# Mutating a minibinder against a C2H2-type domain-containing protein

The target was a C2H2-type domain-containing protein from the Terrabacteria group, or possibly one domain of it, and the binder was a 90-residue minibinder.

Target sequence: MCEHCRNIQTWRKFDALKDYLACIAYIQQLAEQGEFELMAEESTCSLEKVKTEDGWADEITAHTVRCKHCGQIFTCVINTWRGSGHFKKGKG

Starting binder sequence: NPDEEADAGLSPEQAVERIVRIIRGLIEAGLSKRGIRRQIRRLKRLAAKIDDLDAQAKYAILINRLKRVDPNSPAAVRRFRRDFERVVAQ

Folding the sequences together gives this model.
């Protein structure tokens, strides 16, 4: 696992909605920094569409992030029905 | 709605089995936009019943790819079939 991946912040479990929102903002920063790619075809929606004025876009959202250097996959998932989720290494 | 009633009591494992059966049926019937559209809402609700987050993400992503398949592209259909079989084999 490369240096960029070693320093990635993960969330083993979201304790509250704010943890998920922080994670989404963090993923957006990772993509902006250019070392990681948000994989649109391996995600359920764009980051900006996760939450709408009417509530969540879906019961489950997932986002796949790939390191551009070594190809390591990280997956963010939230089940809004149960209030459970994580962001960690590995495919979903 | 008969589909919702049939799905209501399923365990997480039974929900996965139902998702796989529905998608396999769509593939065997020949993927079509109408067939896909008819099943997408049900598939998403089944995925929400999965209890393992890694599995839940896996199937949610697969269902989203099914929603976006261009049935008029043989290459896209072949790719989706391969992706589906890969997911099921895991």

The site spanned several target strands carrying nonpolar Ile60, Ala62 and Val77 alongside Asn79, Ser84, Gly85 and His86. Target loops added acidic Glu41, Glu42 and Asp58, as well as Ser43, Thr44, Arg82 and the terminal Gly92. The binder faced this surface with helices 3 and 4 and the loop between them.

All structures and changes in binding described here were computed, not measured. Each mutant was made from, and compared with, the working design, meaning the best-ranked sequence up to that point.

## Ala47Phe

Ala47, in binder helix 3, only grazed target Ile60. With phenylalanine there, the mutant ranked far worse and was set aside. No reliable complex could be modelled, so the cause is uncertain, but a rigid aromatic ring may have been too bulky for the space.

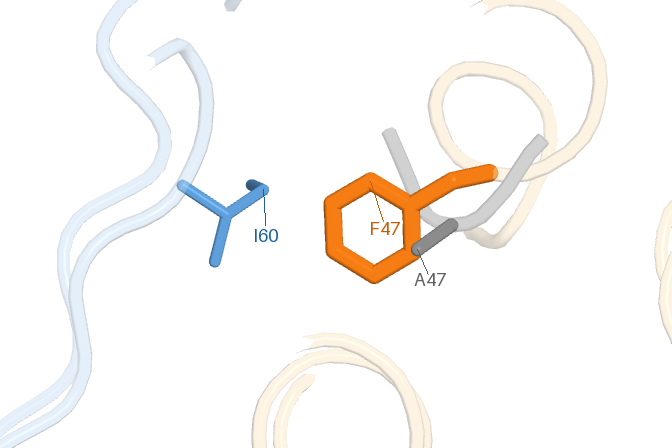
Ala47Phe beside target Ile60, with the old side chain in gray, the new one in orange and the target residue in blue. Dashes in these pictures mark polar contacts in a single prediction; the text counts only contacts that most of the models share.

## Ala48Tyr

The binder's Ala48 rested against target Ile60 and Trp81, and its backbone hydrogen-bonded to target Asn79. The tyrosine mutant ranked worse, so alanine stayed. Its placement on the target was uncertain. Where a backbone comes close enough to form a hydrogen bond, there is plausibly little room for a large side chain.

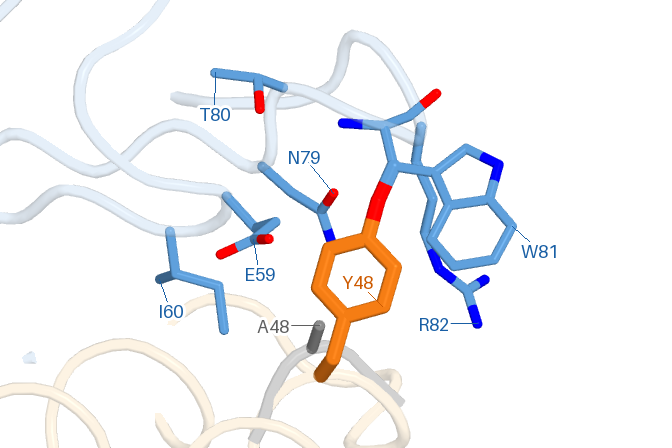
Ala48Tyr among target residues including Ile60, Asn79 and Trp81.

## Asp51Asn

In the binder's connecting loop, Asp51 made marginal contact with target Arg82. Changing it to asparagine left the ranking about the same, and the mutation was not kept. The neutral amide hydrogen-bonded to that arginine, but the added bond brought no evident advantage.

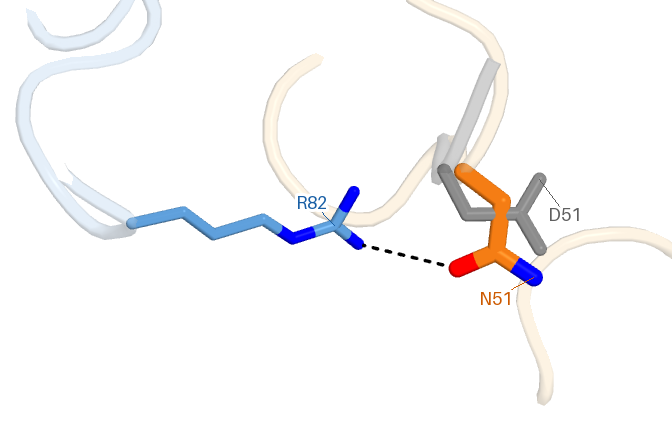
Asp51Asn next to target Arg82.

## Lys49Gly and Ile61His

The backbone of binder Lys49 hydrogen-bonded to target Arg82, while Ile61, in helix 4, lay against target Glu42 and Ala62. Mutating them to glycine and histidine gave a design that ranked far worse, and both were dropped. No dependable binding arrangement emerged. Glycine can loosen a helix and histidine could have disturbed nonpolar packing, but their effects could not be separated here.

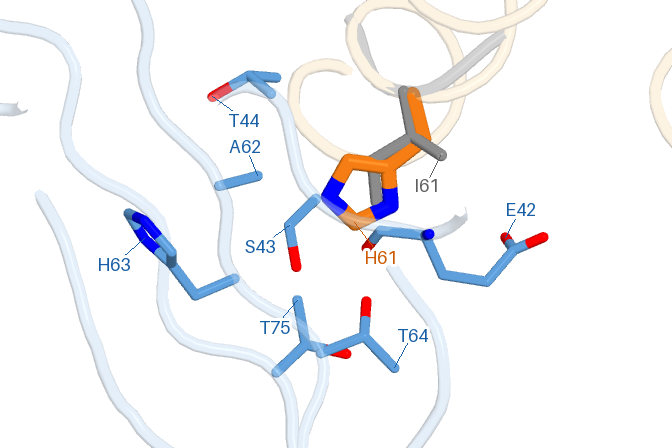
Ile61His laid onto the earlier design's pose, near target Glu42, Thr44 and Ala62.

## Leu53Pro

Leu53 of binder helix 4 covered target Val77, Ser84, Gly85 and His86. Proline ranked far worse, and leucine was retained. The mutant could not be positioned with confidence. Proline lacks both leucine's reach and a backbone amide hydrogen, so it may have compromised the packing, the helix or both.

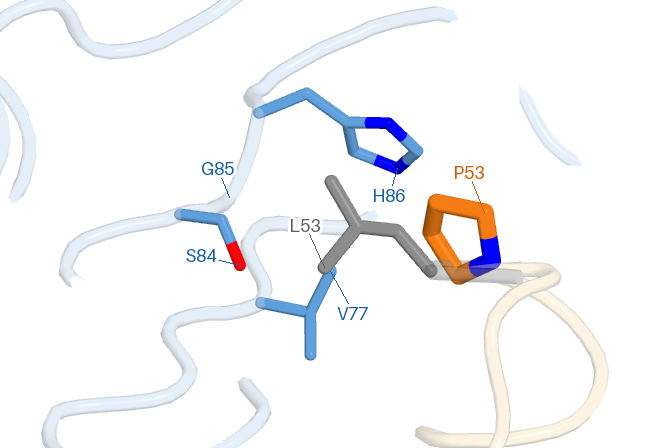
Leu53Pro with target Val77, Ser84, Gly85 and His86.

## Gln56Leu

Binder Gln56 touched target Ile60 and Asn79, hydrogen-bonding to the latter. The leucine mutant ranked better and became the working design.

Leu56 settled against target Ile60 and Val77. Its predecessor's hydrogen bond was gone, as were those from binder Ile50 to target Arg82 and from binder Asp54 to target His86, and binder Ala60 eased off target Ile60. Matching a nonpolar side chain to a nonpolar patch apparently outweighed these losses.

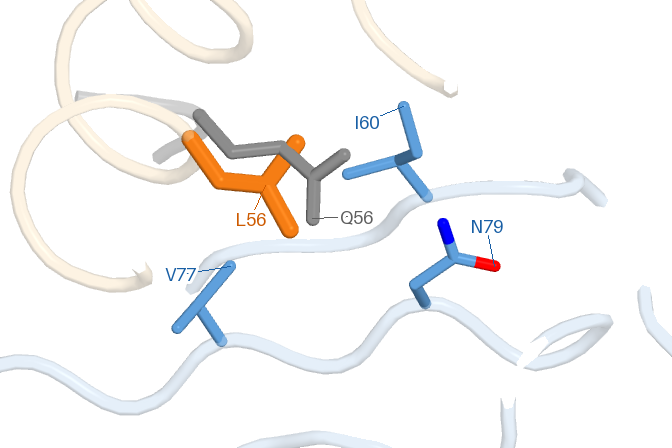
Gln56Leu with target Ile60, Val77 and Asn79.

## Asp54Ser

In the working design, Asp54 formed a salt bridge with target Lys88. Serine at this position ranked better and was carried forward with Leu56.

Ser54 sat against target Gly92 and hydrogen-bonded to its backbone, while binder Leu53 lost contact with target Val77. A small, neutral hydroxyl probably suited this spot because it can donate a hydrogen bond to the end of the target chain, which a charged aspartate side chain cannot.

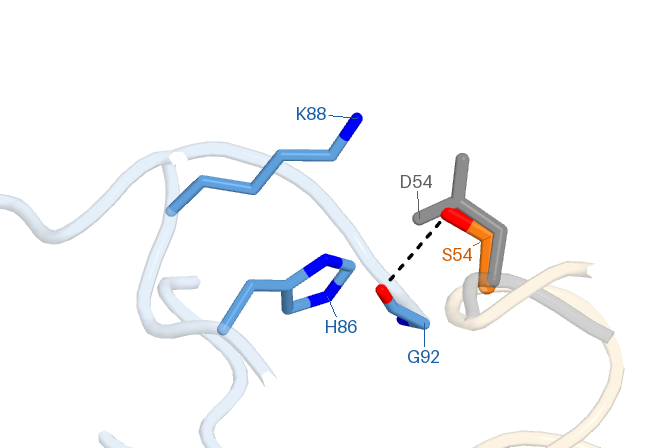
Asp54Ser with target His86, Lys88 and Gly92.

## Ile61Ser

Binder Ile61, which contacted target Glu42 and Ala62, was now changed alone, to serine. This mutant ranked far worse and was discarded. It gave no trustworthy model of the complex. A short polar side chain presumably could not replace the nonpolar surface that isoleucine buried.

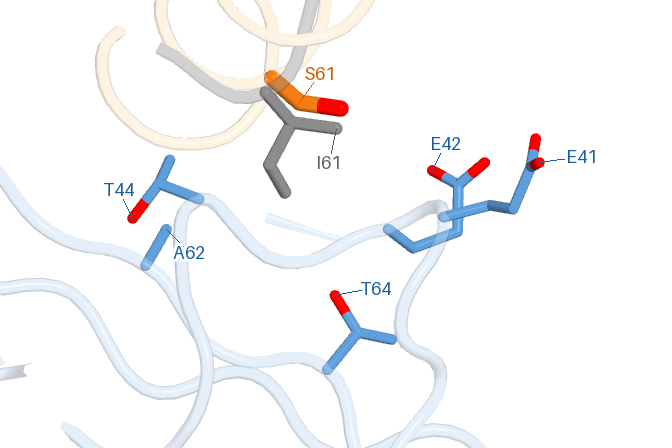
Ile61Ser laid onto the earlier design's pose, near target Glu42, Thr44 and Ala62.

## Ser54Trp

Tryptophan replaced binder Ser54, the hydrogen-bonding partner of target Gly92. The result ranked worse, so serine remained.

The large ring spread over target Thr75, His86, Lys88 and Gly90 through Gly92, and binder Leu53 regained target Val77. However, the hydrogen bond disappeared and binder Ala57 parted from target Gly92. Broader contact seems to have been a poor trade for serine's close polar fit.

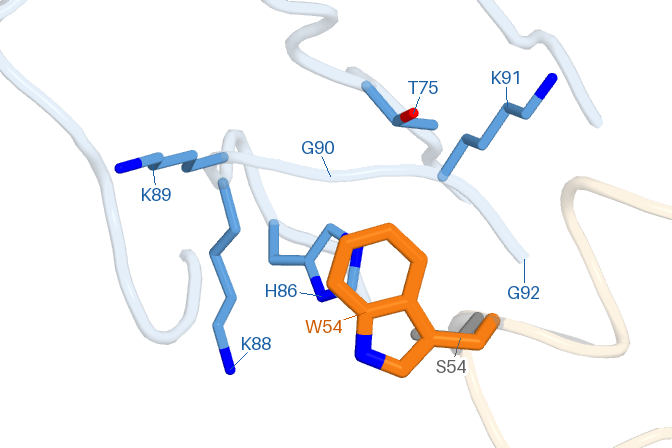
Ser54Trp among target residues including Thr75, His86, Lys88 and Gly92.

## Leu56Phe

Binder Leu56 occupied the patch formed by target Ile60 and Val77. Phenylalanine ranked far worse and was not adopted. No convincing bound structure was obtained. Since both side chains are nonpolar, shape was the likelier problem, with the broad, flat ring unable to fit where leucine did.

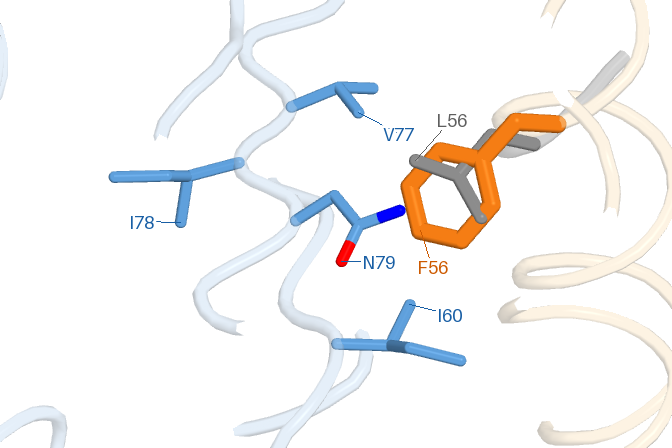
Leu56Phe with target Ile60, Val77, Ile78 and Asn79.

## Leu53Lys

At this stage, binder Leu53 lay across target Ser84, Gly85 and His86. Its lysine mutant ranked far worse, leaving the working design unchanged.

Lysine touched the same residues, and binder Ala48 even gained contact with target Ile60, so the contacts did not explain the result. One possibility is the cost of partly burying a positive charge.

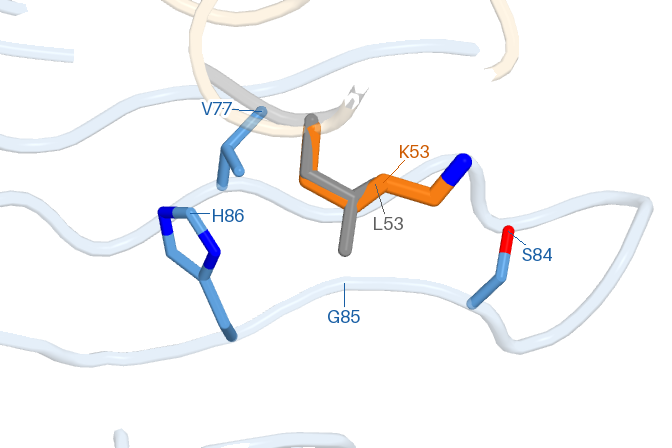
Leu53Lys with target Val77, Ser84, Gly85 and His86.

## Ala60Val

Binder Ala60 only brushed target Thr44 and Ile60. With valine in its place, the design ranked about the same, and alanine was kept.

Valine made fuller contact with both residues. Binder Leu53 and Arg65 also gained packing against target Val77 and Glu41, respectively, but the backbone hydrogen bond from binder Ala48 to target Asn79 was lost. The gains and the loss may have cancelled.

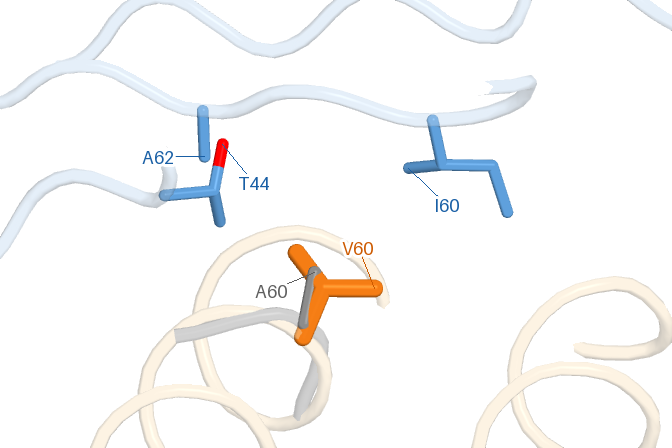
Ala60Val with target Thr44, Ile60 and Ala62.

## Leu56Met and Arg65Lys

Binder Leu56 touched target Ile60 and Val77, and binder Arg65 formed salt bridges with target Glu41 and Glu42. The mutant carrying methionine and lysine ranked better, and both joined Ser54 in the working design.

Met56 lay against target Ile60 and Asn79, while Lys65 kept only the bridge to target Glu42. In helix 3, Lys44 gained packing against target Asp58, and Ala48 against target Ile60. Flexible, unbranched methionine may have let that helix settle closer, but neither mutation was tested alone, so the credit belongs to the pair.

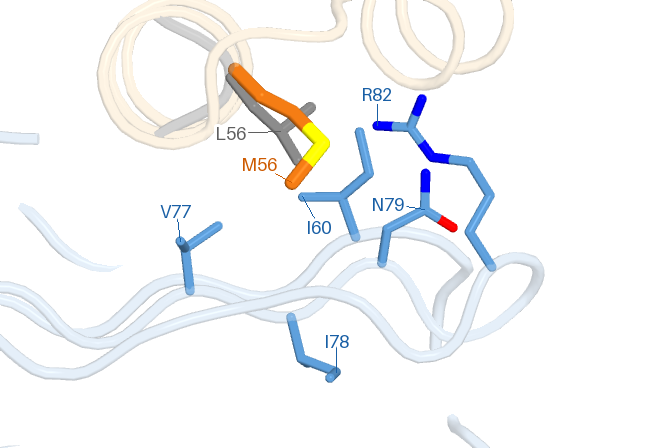
Leu56Met among target residues including Ile60, Val77 and Asn79.

## Ala57Asn

Binder Ala57 sat against target Val77 and Gly92. Asparagine there ranked far worse and was rejected. It kept both neighbors, although binder Lys58 lost touch with target Gly92. So small a change in contacts hardly explained the drop, but a larger, polar amide may have been confined without a hydrogen-bonding partner.

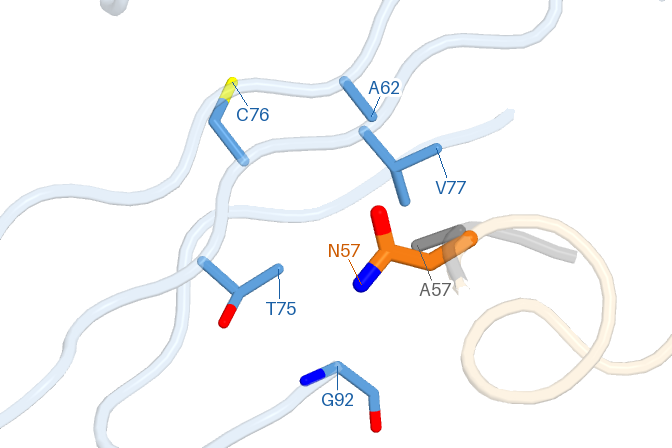
Ala57Asn among target residues including Ala62, Val77 and Gly92.

## Ala47Leu and Asn64Ser

Binder Ala47 scarcely reached target Ile60, while binder Asn64 touched target Thr44 and hydrogen-bonded to the backbone of target Ser43. Introducing leucine and serine together made little difference to the ranking, and neither was kept.

Leu47 packed against target Ile60, and Ser64 bonded to the backbone of target Thr44. Binder Arg68 picked up the bond to target Ser43, and binder Leu53 traded target Ser84 for Val77. Binder Ala48, however, lost its hold on target Ile60 and Asn79, perhaps offsetting the new contacts.

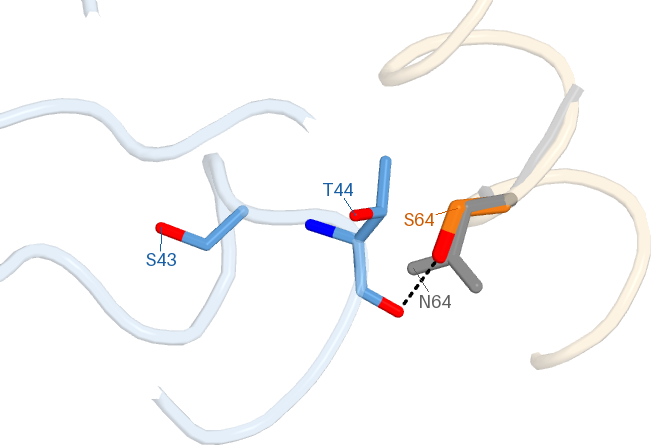
Asn64Ser with target Ser43 and Thr44.

## Ala47Ile and Met56Tyr

Binder Ala47 lay at the fringe of target Ile60, and binder Met56 contacted both that residue and target Asn79. With isoleucine and tyrosine substituted, the mutant ranked far worse and was abandoned.

The binder shifted on the target, neither new residue held a stable contact, and binder Ala48 and Ala60 lost theirs. The result with Leu56Phe suggests that the aromatic ring was poorly accommodated, although Ile47 may have contributed.

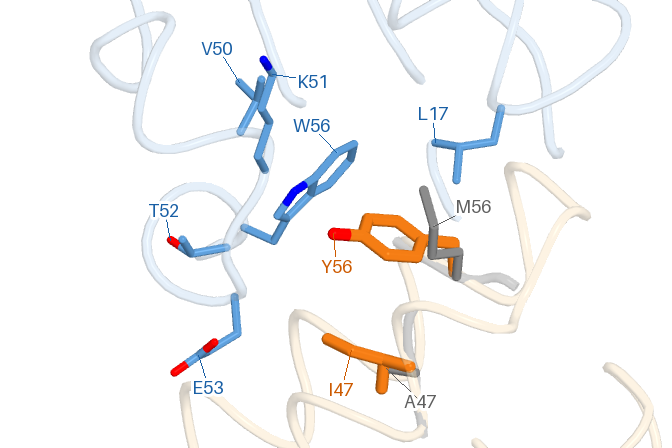
Met56Tyr and Ala47Ile, with the old binder laid onto the new pose and target residues including Leu17, Val50 and Trp56.

## Lys58Arg

Binder Lys58 leaned on target Gly92. Arginine ranked about level with it, so lysine stayed. Arg58 instead hydrogen-bonded to the backbone of target Lys91, suggesting that either long, positive side chain could serve near the end of the target chain.

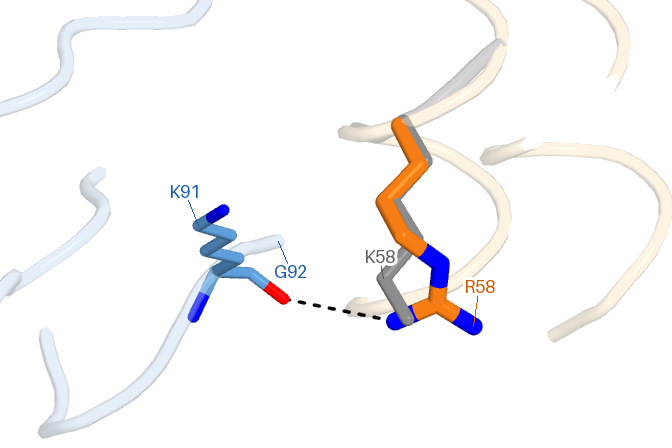
Lys58Arg with target Lys91 and Gly92.

## Ser54Asp

Binder Ser54, still bonded to the backbone of target Gly92, was returned to the original aspartate. The reversion ranked far worse, and serine was retained.

Asp54 hydrogen-bonded to target His86 and binder Leu53 regained target Val77, but binder positions 54, 57 and 58 all lost target Gly92. Aspartate may have repelled the terminal carboxylate there, an effect that would not apply if the full protein continues past this residue.

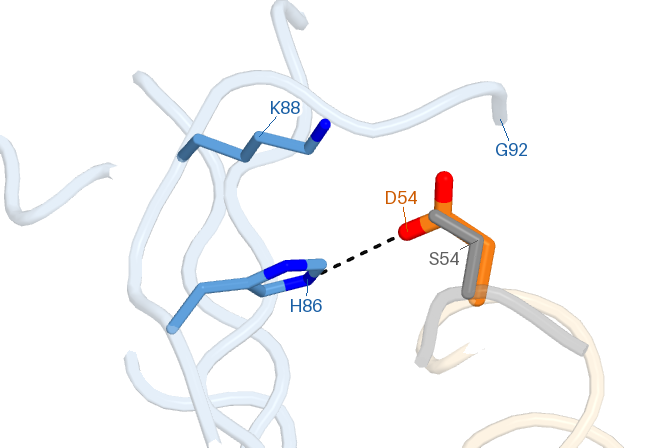
Ser54Asp with target His86, Lys88 and Gly92.

## Leu53His

Histidine replaced binder Leu53 over target Ser84, Gly85 and His86. The ranking was essentially unchanged, and leucine was kept. His53 preserved that packing and added a hydrogen bond to target Ser84. Taken with proline and lysine, this suggests that the position tolerated polarity in a largely neutral residue compatible with the helix.

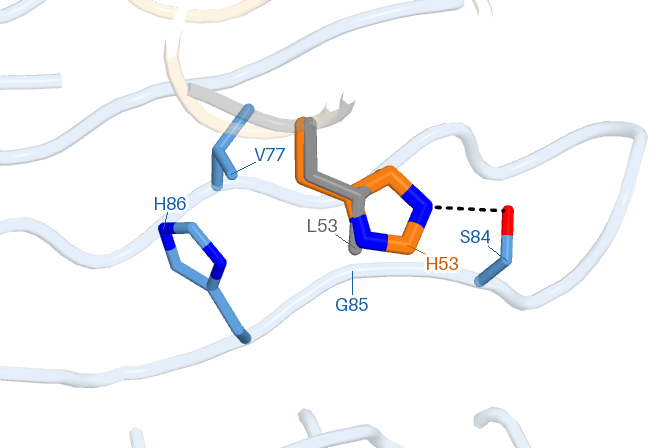
Leu53His with target Val77, Ser84, Gly85 and His86.

## The final design and what the target wants

The best design overall was the one obtained with Leu56Met and Arg65Lys. It differed from the start by Asp54Ser, Gln56Met and Arg65Lys, ranked far better than the start, and had a confidently predicted interface.

Final binder sequence: NPDEEADAGLSPEQAVERIVRIIRGLIEAGLSKRGIRRQIRRLKRLAAKIDDLSAMAKYAILINKLKRVDPNSPAAVRRFRRDFERVVAQ

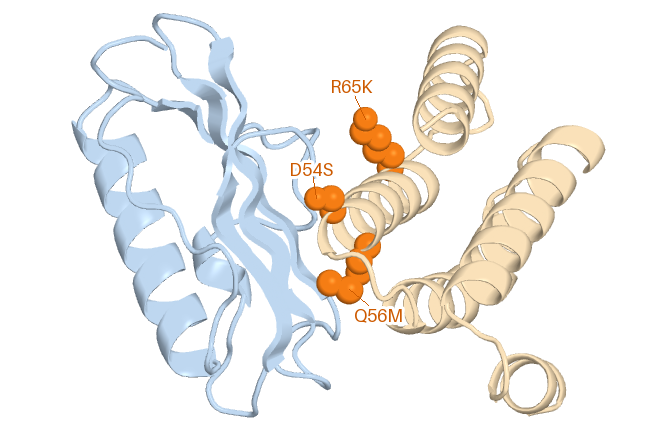
The final complex, with the target in pale blue, the binder in pale orange and side chains that differ from the start as orange spheres.

The predictions favor a binder whose helix 4 lays closely fitting nonpolar side chains across the target strands. That means methionine or leucine at position 56 against target Ile60, alanine at 57 against target Val77, and isoleucine at 61 against target Glu42 and Ala62. Leucine or histidine suits binder position 53 over target Ser84 through His86, and serine at 54 supplies a small hydrogen-bonding partner for target Gly92.

In helix 3, the models favor a small Ala48 with its backbone bonded to target Asn79. Around this core, binder Lys44, Lys65 and Arg68 paired with target Asp58, Glu42 and Glu41, respectively, and binder Asn64 bonded to target Ser43, although the separate value of these contacts was not established.

The predictions disfavor aromatic rings at binder positions 47, 48 and 56, proline or lysine at 53, aspartate or tryptophan at 54, asparagine at 57, and a small polar residue at 61. New contacts at 51, 58 and 60 made little difference. For predicted binding to this site, side chains of suitable size, shape and charge mattered more than added contacts.